# Minibinder design against a Strongyloidea phospholipase A2 domain-containing protein

Target sequence: MFYNNKLLKFFLLAALSLIPKSSSRLICGIDVFTGTIMEMHIKFDCRKRLGAHRKCCTAHGVCYKLKMPWKECDKKYCECVHEIAEKVRGKCKNHAKNFCKIVKDNGRFVYHLLQKG

Starting binder, 81 residues: NDKREMKREAERLHRRAKRALERAEREEDSPEFRRAKAAYVGGEEGGEEALAAVKERYRGRRRLLQQMIQLFQSFYEKLDN

A model of the two together, with the target as the first chain:
């Protein structure tokens, strides 16, 4: 009889790996839900600025990963997306502003979770 | 195609986010909350701070998930244009 927690762990990992890795998502250092849905909104409303948003998010995620002060990481992220917002209008502009708010609202919480792990 | 695949992925992640929010709304059922509450009620040194920390973690978790759920909902409305 097989008593093997590795088999259960394998099924859980296999289920997670069924999420398509080829689906690009913004890696902003918050979580997978945030990055995925942010990119979906940008692809529909602001596709020409997707590259700029990726740069802002990547810099923020790296800032957290390197354990830089979270307030400075968030400030730089918001400056980055506000530069995008200054060059655009409508939904595209609103997304940049809303993303800054989401990062500022949740950054302290997410950063301190990373410190505990 | 790209749009259809994004919709399917968004729906799956939206359901996962909703379930995670339901769990986060039941903070009193978590072992960490129960331990912190017991320490606080028992007058243990640091118990009040421990309970406050657990409550803040759950509040942050709920806030993030609520914002994500709103983004998923507004995305579906966008697909109806």
């Amino acid at each position: 009889m097989f008593y093997n927690n590795k088999l259960l762990k394998f099924f859980l990992l296999a289920a997670l790996s069924l999420i398509p890795k080829s689906s690009s998502r913004l890696i902003c250092g918050i979580d997978v839900f945030t990055g995925t849905i942010m990119e979906m909104h940008i692809k529909f409303d602001c596709r020409k600025r997707l590259g700029a948003h990726r740069k802002c998010c990547t810099a923020h995620g790296v800032c957290y990963k390197l354990k830089m002060p979270w307030k400075e990481c968030d400030k730089k992220y918001c400056e980055c997306v506000h530069e995008i917002a200054e060059k655009v209008r409508g939904k595209c502009k609103n997304h940049a502003k809303n993303f800054c708010k989401i990062v500022k609202d949740n950054g302290r919480f997410v950063y301190h979770l990373l410190q505990k792990g | 195609n790209d749009k259809r695949e994004m919709k399917r992925e968004a729906e799956r992640l939206h359901r996962r986010a909703k379930r995670a929010l339901e769990r986060a709304e039941r903070e009193e059922d978590s072992p960490e909350f129960r331990r912190a509450k017991a320490a606080y009620v028992g007058g243990e040194e640091g118990g009040e701070e421990a309970l406050a920390a657990v409550k803040e973690r759950y509040r942050g978790r709920r806030r993030l998930l609520q914002q994500m759920i709103q983004l998923f909902q507004s995305f579906y409305e966008k697909l109806d244009n």

The site on this phospholipase A2 domain-containing protein is largely helical. The target offers a hydrophobic stretch (Phe33, Ile37, Met40, Phe44 and Ile102) alongside the polar His41, Asp45, Asp105 and Asn106. The binder meets it with helices 1 and 3.

All structures and effects on binding described here come from computation, not laboratory measurement. Each round changes the current lead, meaning the best design so far, and is compared with it.

## Round 1: Tyr72

Tyrosine in place of Phe72 on the binder leaves predicted binding about level. The helix 3 ring still rests on target Ile37, and its new hydroxyl hydrogen-bonds to the backbone of target Phe33. That bond may only repay the cost of taking the hydroxyl out of water. Phe72 stays.

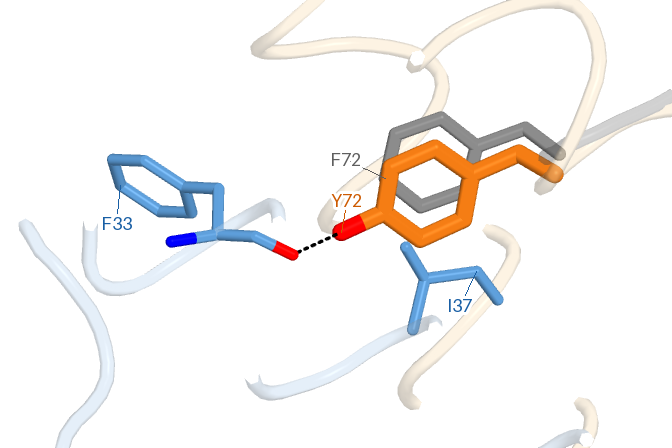
Tyrosine in place of Phe72 near target Phe33 and Ile37, with the old side chain gray, the new one orange and target residues blue. Here and below, any dashes link polar atoms that lie close in one sampled model; only those that persist from model to model count as bonds in the text.

## Round 2: Ser9, Leu61 and Tyr64

With serine in place of Glu9, leucine in place of Arg61 and tyrosine in place of Leu64, the target is expected to find the binder a looser partner.

In helix 1, Ser9 loses the hydrogen bond to target Ser23 and only grazes Met40. In helix 3, Leu61 keeps contact with target Phe109, while Tyr64 leaves target Ile30, hydrogen-bonds to Asp31 and reaches Phe33, Phe109 and Val110. The binder shifts, and its Leu13 and Arg16 lose target Thr36 and Phe33, respectively. The new contacts may come at the expense of the overall fit. None of the changes is kept.

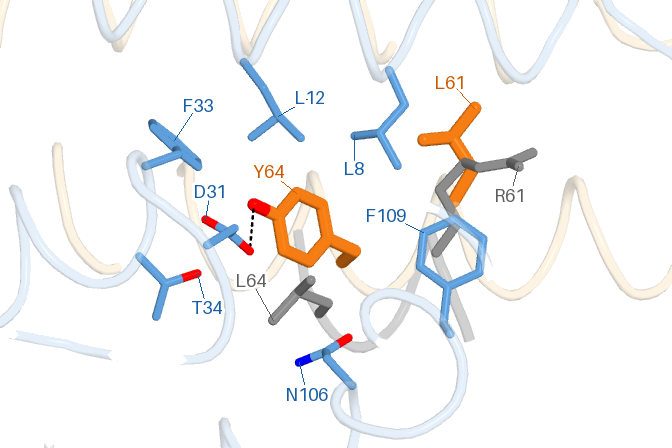
Tyrosine in place of Leu64 and leucine in place of Arg61, near target Asp31, Phe33, Asn106 and Phe109.

## Round 3: Glu67

Glutamate in place of Gln67 sharply lowers predicted affinity. The glutamine, in helix 3, hydrogen-bonds to target Asp105 and Asn106, whereas the variant cannot be placed reliably. Glutamate has a similar shape but lacks the amide's hydrogen donor and would bring negative charge toward Asp105, a plausible reason for the loss. Gln67 stays.

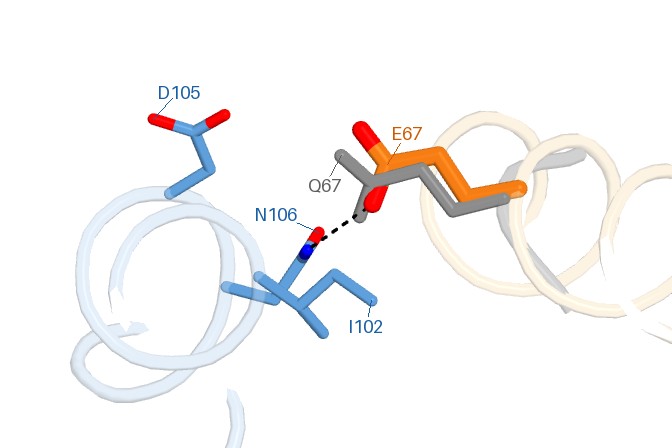
Glutamate in place of Gln67, with target Ile102, Asp105 and Asn106.

## Round 4: Arg67

Summary for arginine in place of Gln67: a large predicted setback, again without a dependable binding geometry. A positive charge might seem suited to target Asp105, but both charges fail here. The position probably needs glutamine's length and neutral amide, which can both donate and accept hydrogen bonds. The lead is unchanged.

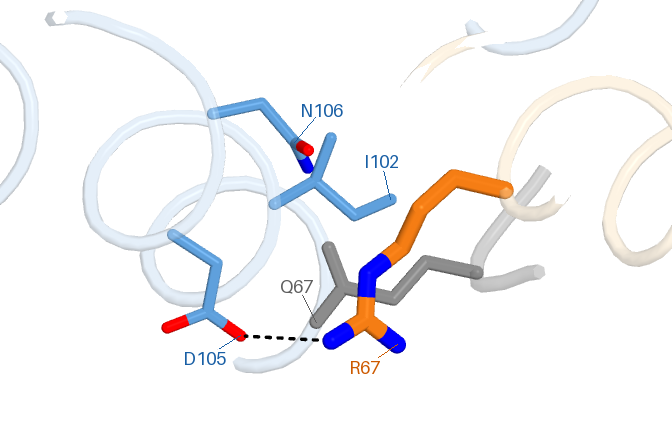
Arginine in place of Gln67, with target Ile102, Asp105 and Asn106.

## Round 5: Tyr57, Asn60 and Arg68

With tyrosine in place of Arg57, asparagine in place of Gly60 and arginine in place of Met68, the binder is predicted to bind better.

All three sit in helix 3. Tyr57 removes a positive charge near target Lys116 and lies against Phe109 and Leu113. Asn60 meets target Phe109, which glycine hardly reaches. Arg68 gives up methionine's contact with target Ile102 but stays against Phe33, forms a salt bridge with Asp31 and hydrogen-bonds to Thr34. Binder Ala10 loses target Met40. Better charge matching and fuller packing could both contribute, though no single change can be credited. This variant becomes the current lead.

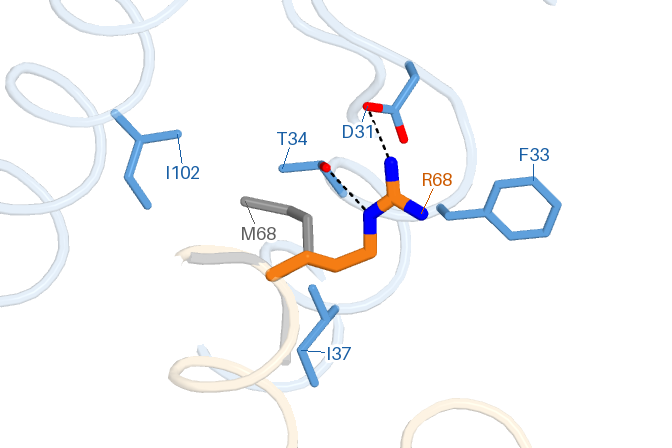
Arginine in place of Met68, with target Asp31, Phe33, Thr34 and Ile102.

## Round 6: Ser63

The variant with serine in place of Arg63 is modelled as a far worse binder than the current lead. From helix 3, the arginine lies along target Asp105 and hydrogen-bonds to its backbone. Serine is probably too short to do either, and the variant's placement becomes uncertain. Arg63 stays.

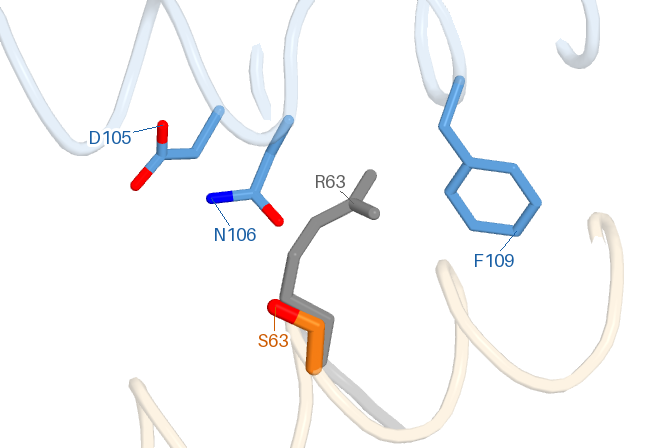
Serine in place of Arg63, with target Asp105, Asn106 and Phe109.

## Round 7: Gln16, Glu67 and Gln71

Glutamine in place of Arg16, glutamate in place of Gln67 and glutamine in place of Leu71 send predicted binding far down.

Gln16, in helix 1, still touches target Phe33, but Glu67 holds no stable contact. Leu71, in helix 3, sits among target Ile37, His41 and Ile102, and its polar replacement keeps only Ile37. The binder shifts, bringing its Ala17 and Leu65 onto target Phe33 but breaking the links from its Arg68 to target Asp31 and its Lys78 to target His41. Given round 3, Glu67 alone could account for the result. All three are discarded.

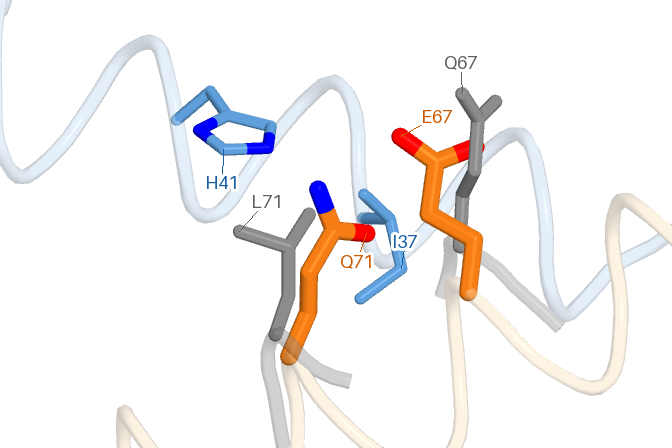
Glutamine in place of Leu71 and glutamate in place of Gln67 near target Ile37 and His41, with the old binder laid onto the new pose.

## Round 8: Gly60, Ser71 and Met78

If glycine in place of Asn60, serine in place of Leu71 and methionine in place of Lys78 are engineered in, the target is predicted to find a much looser partner.

No reliable complex emerges. Glycine and serine remove side-chain bulk that meets target Phe109 and the Ile37 and Ile102 patch, respectively. Methionine can reproduce neither Lys78's salt bridge to target Asp45 nor its hydrogen bond to His41. Any of these losses could matter, and the lead stands.

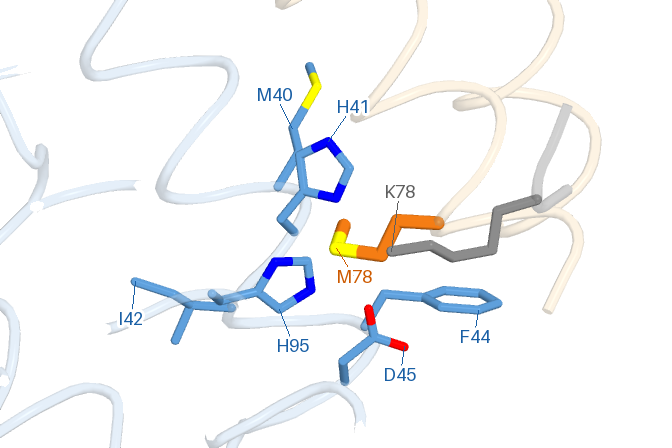
Methionine in place of Lys78 near target His41, Phe44 and Asp45, with the variant laid onto the earlier pose.

## Round 9: Tyr68

Tyrosine in place of Arg68 greatly reduces predicted affinity. The ring lies against target Asp31, Phe33 and Thr34 and hydrogen-bonds to Asp31, but the salt bridge and the hydrogen bond to Thr34 are gone. Since uncharged methionine also gives a workable complex in the starting design, the ring's rigid bulk may matter as well as the lost charge. Arg68 stays.

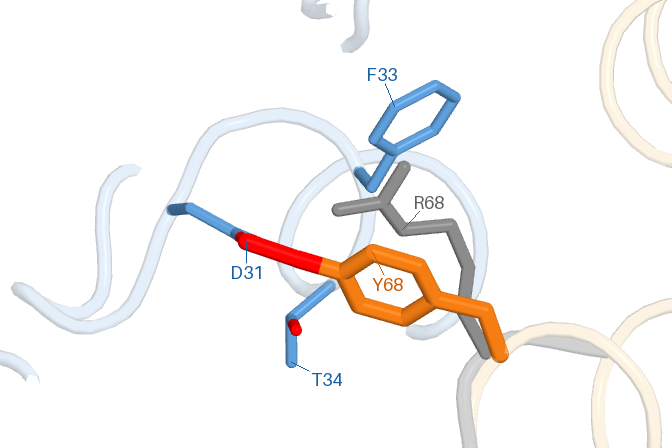
Tyrosine in place of Arg68 near target Asp31, Phe33 and Thr34, with the old binder laid onto the new pose.

## Round 10: Thr9

Summary for threonine in place of Glu9: a predicted improvement. Both residues rest against target Met40 from helix 1, so the contacts do not explain the gain. A compact, uncharged side chain with a methyl group may suit that hydrophobic neighbor better than a carboxylate does. Thr9 joins the current lead.

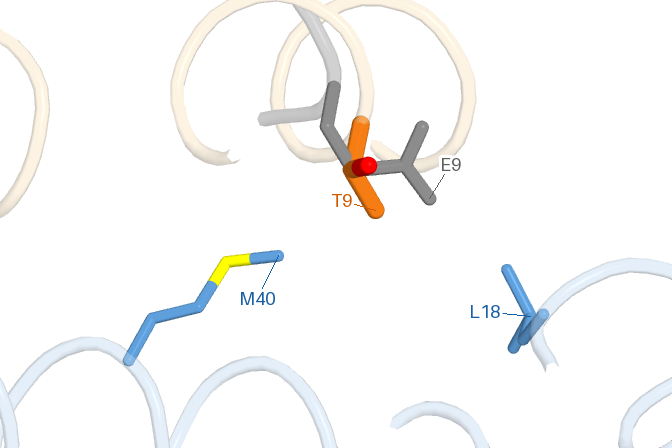
Threonine in place of Glu9 near target Leu18 and Met40, with the old binder laid onto the new pose.

## Round 11: Glu2

With glutamate in place of Asp2, the binder is expected to bind about equally well. Aspartate, at the start of helix 1, only brushes target Arg47, while the longer glutamate forms a salt bridge with it. Such peripheral ion pairs compete with water and often add little. Asp2 stays.

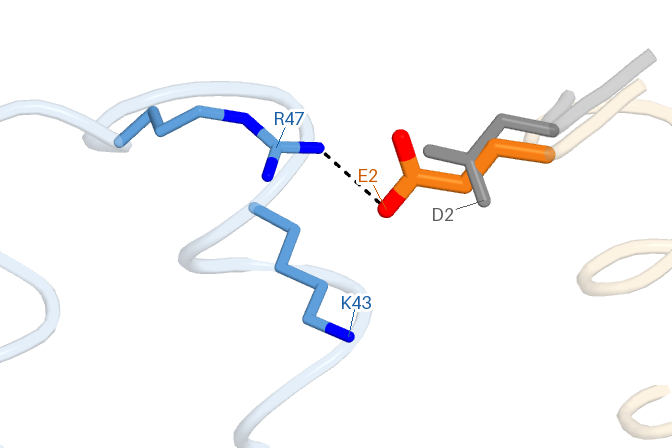
Glutamate in place of Asp2, with target Lys43 and Arg47.

## Round 12: Met60, Thr71 and Tyr75

The variant with methionine in place of Asn60, threonine in place of Leu71 and tyrosine in place of Phe75 is a far worse predicted binder than the current lead.

Its position on the target is unresolved. In the lead, helix 3 sets Phe75 among target Ile37, Met40, His41 and Phe44, next to binder Leu71. Adding hydroxyls at both positions may spoil this hydrophobic center, although Met60, by target Phe109, could also be responsible. None is kept.

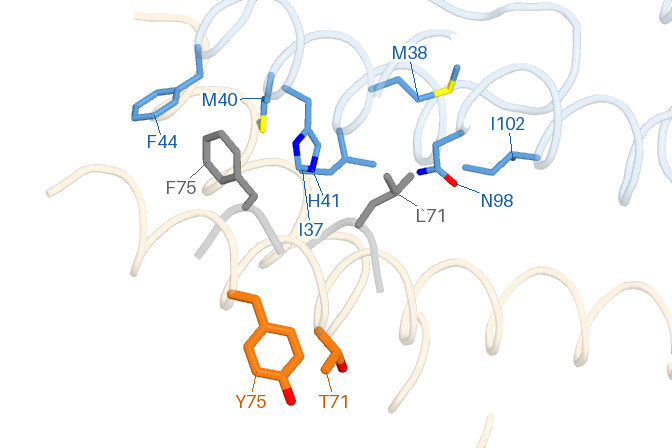
Tyrosine in place of Phe75 and threonine in place of Leu71 near target Ile37, Met40, His41 and Phe44, with the variant laid onto the earlier pose.

## Round 13: Val72, Thr74 and His75

Valine in place of Phe72, threonine in place of Ser74 and histidine in place of Phe75 bring predicted binding down steeply.

The modelled placement is unreliable. Valine offers target Ile37 less surface, histidine makes a central ring more polar, and threonine replaces a serine that only skims target His41. Valine and threonine also favor helices only weakly. These effects cannot be separated, and the lead is unchanged.

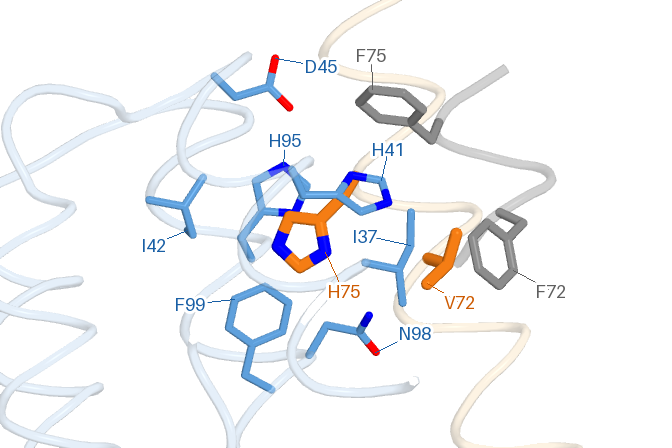
Histidine in place of Phe75 and valine in place of Phe72 near target Ile37 and His41, with the variant laid onto the earlier pose.

## Round 14: His13, Ile72 and Tyr74

With histidine in place of Leu13, isoleucine in place of Phe72 and tyrosine in place of Ser74, the target is expected to find an essentially unchanged partner.

His13, in helix 1, keeps target Phe33 and trades Thr36 for Ile37. Ile72 still touches target Ile37, and Tyr74 reaches target His41 and His95. Meanwhile, binder Phe75 loses target Ile37 and binder Leu79 loses target Phe44. Gains and losses may cancel. The changes are not carried forward.

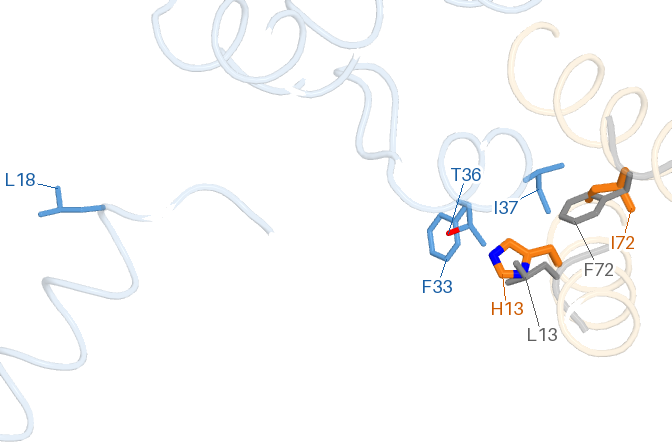
Histidine in place of Leu13 and isoleucine in place of Phe72, with target Phe33, Thr36 and Ile37.

## Round 15: Tyr60

Tyrosine in place of Asn60 lowers predicted affinity by a wide margin. The ring keeps target Phe109 and adds Asn106, and binder Glu56 also comes against Phe109. These added contacts do not explain the loss, though a large ring may fit poorly here. Asn60 stays.

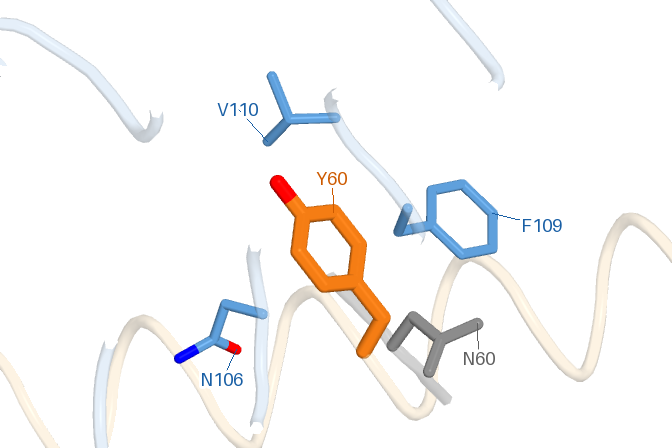
Tyrosine in place of Asn60, with target Asn106, Phe109 and Val110.

## Round 16: Glu2, Glu3 and His60

Summary for glutamate in place of Asp2, glutamate in place of Lys3 and histidine in place of Asn60: a major predicted setback, with no trustworthy arrangement of the complex.

Glu2 alone is neutral in round 11, which points toward the other two. Glu3 reverses the charge of a helix 1 residue lying on target Phe44, and His60 puts another ring beside target Phe109. All three are dropped.

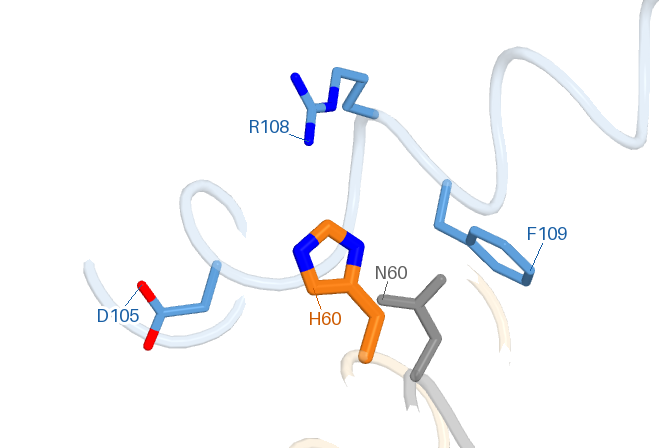
Histidine in place of Asn60, with target Asp105, Arg108 and Phe109.

## Round 17: Leu61

With leucine in place of Arg61, the binder is predicted to bind worse. Arginine makes only glancing contact with target Phe109, while leucine settles against it, so the contacts offer no explanation. Leu61 may also have contributed to the decline in round 2. Arg61 stays.

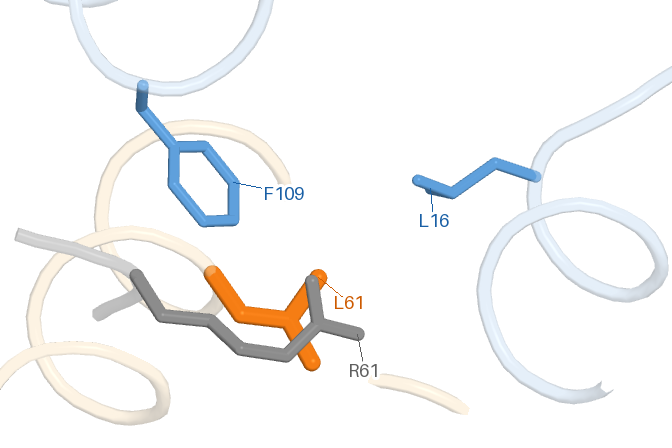
Leucine in place of Arg61, with target Leu16 and Phe109.

## Round 18: Phe16

The variant with phenylalanine in place of Arg16 is modelled as a worse binder than the current lead. Both residues touch target Phe33, leaving the cause unclear. Arginine's flexibility, or its positive charge beside an aromatic ring, may be useful. Arg16 stays.

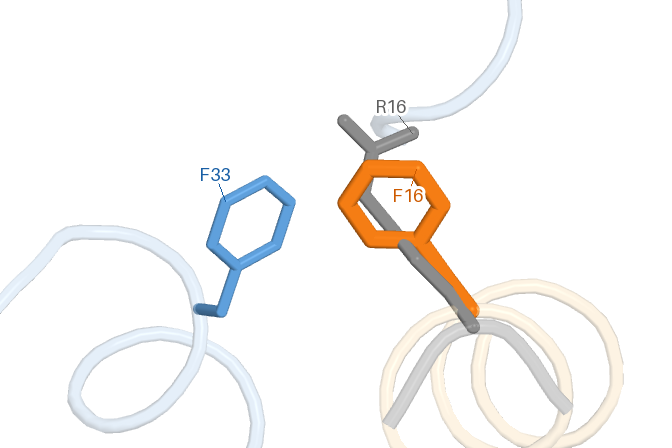
Phenylalanine in place of Arg16, with target Phe33.

## Round 19: Val60

Valine in place of Asn60 takes predicted binding far down, and the binder's position becomes doubtful. Valine is close to asparagine in size, so bulk alone is an unlikely explanation. Its branching near the backbone or its lack of a polar group may suit this spot beside target Phe109 poorly. Asn60 stays.

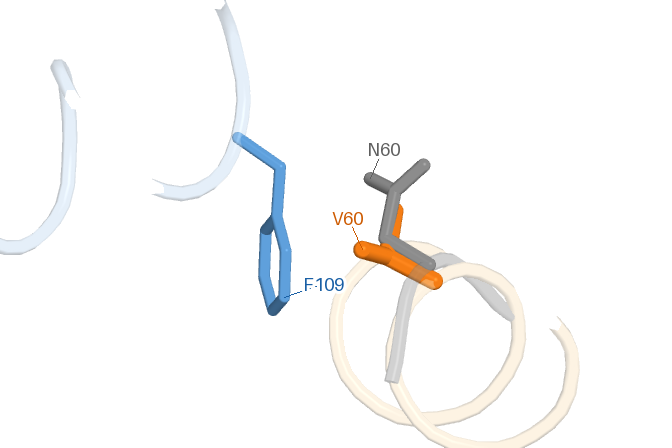
Valine in place of Asn60 near target Phe109, with the variant laid onto the earlier pose.

## The final design

The best design is the round 10 lead, carrying Thr9, Tyr57, Asn60 and Arg68. It is predicted to bind far better than the start, with a confidently modelled interface.

Final sequence: NDKREMKRTAERLHRRAKRALERAEREEDSPEFRRAKAAYVGGEEGGEEALAAVKEYYRNRRRLLQQRIQLFQSFYEKLDN

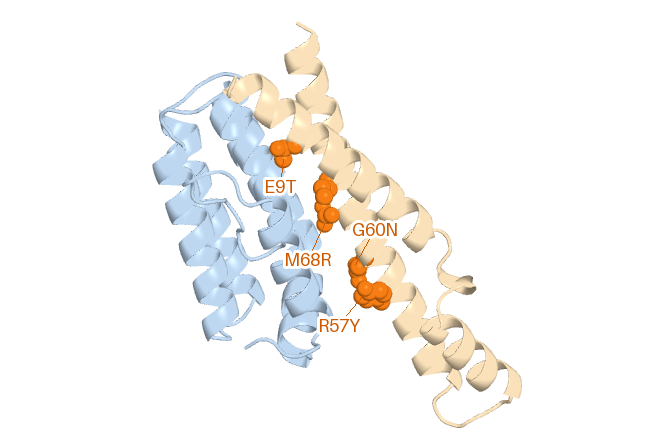
The final complex, with the target pale blue, the binder pale orange and side chains that differ from the start as orange spheres.

## What the predictions favor

Helix 3 carries most of the interface. The predictions favor a hydrophobic center, with binder Leu71 and Phe75 covering target Ile37, Met40, Phe44 and Ile102. Every more polar replacement there fares badly, although always alongside other changes. Binder position 72 is more tolerant, accepting tyrosine or, in combination, isoleucine.

Around that center, the target appears to want specific polar partners: Gln67's neutral amide for target Asp105 and Asn106, Arg63's reach for the Asp105 backbone, and Arg68's flexible positive side chain for target Asp31 and Thr34. Binder Lys78 pairs with target Asp45, though it is never tested alone. Near target Phe109, binder Tyr57 and Asn60 are the favored pairing. In helix 1, the predictions prefer small, uncharged Thr9 against target Met40 and Arg16 against target Phe33.

On the binder, the predictions argue against either charge at 67, serine at 63, tyrosine at 68, tyrosine or valine at 60, leucine at 61 and phenylalanine at 16. An extra contact does not by itself improve predicted binding at this site.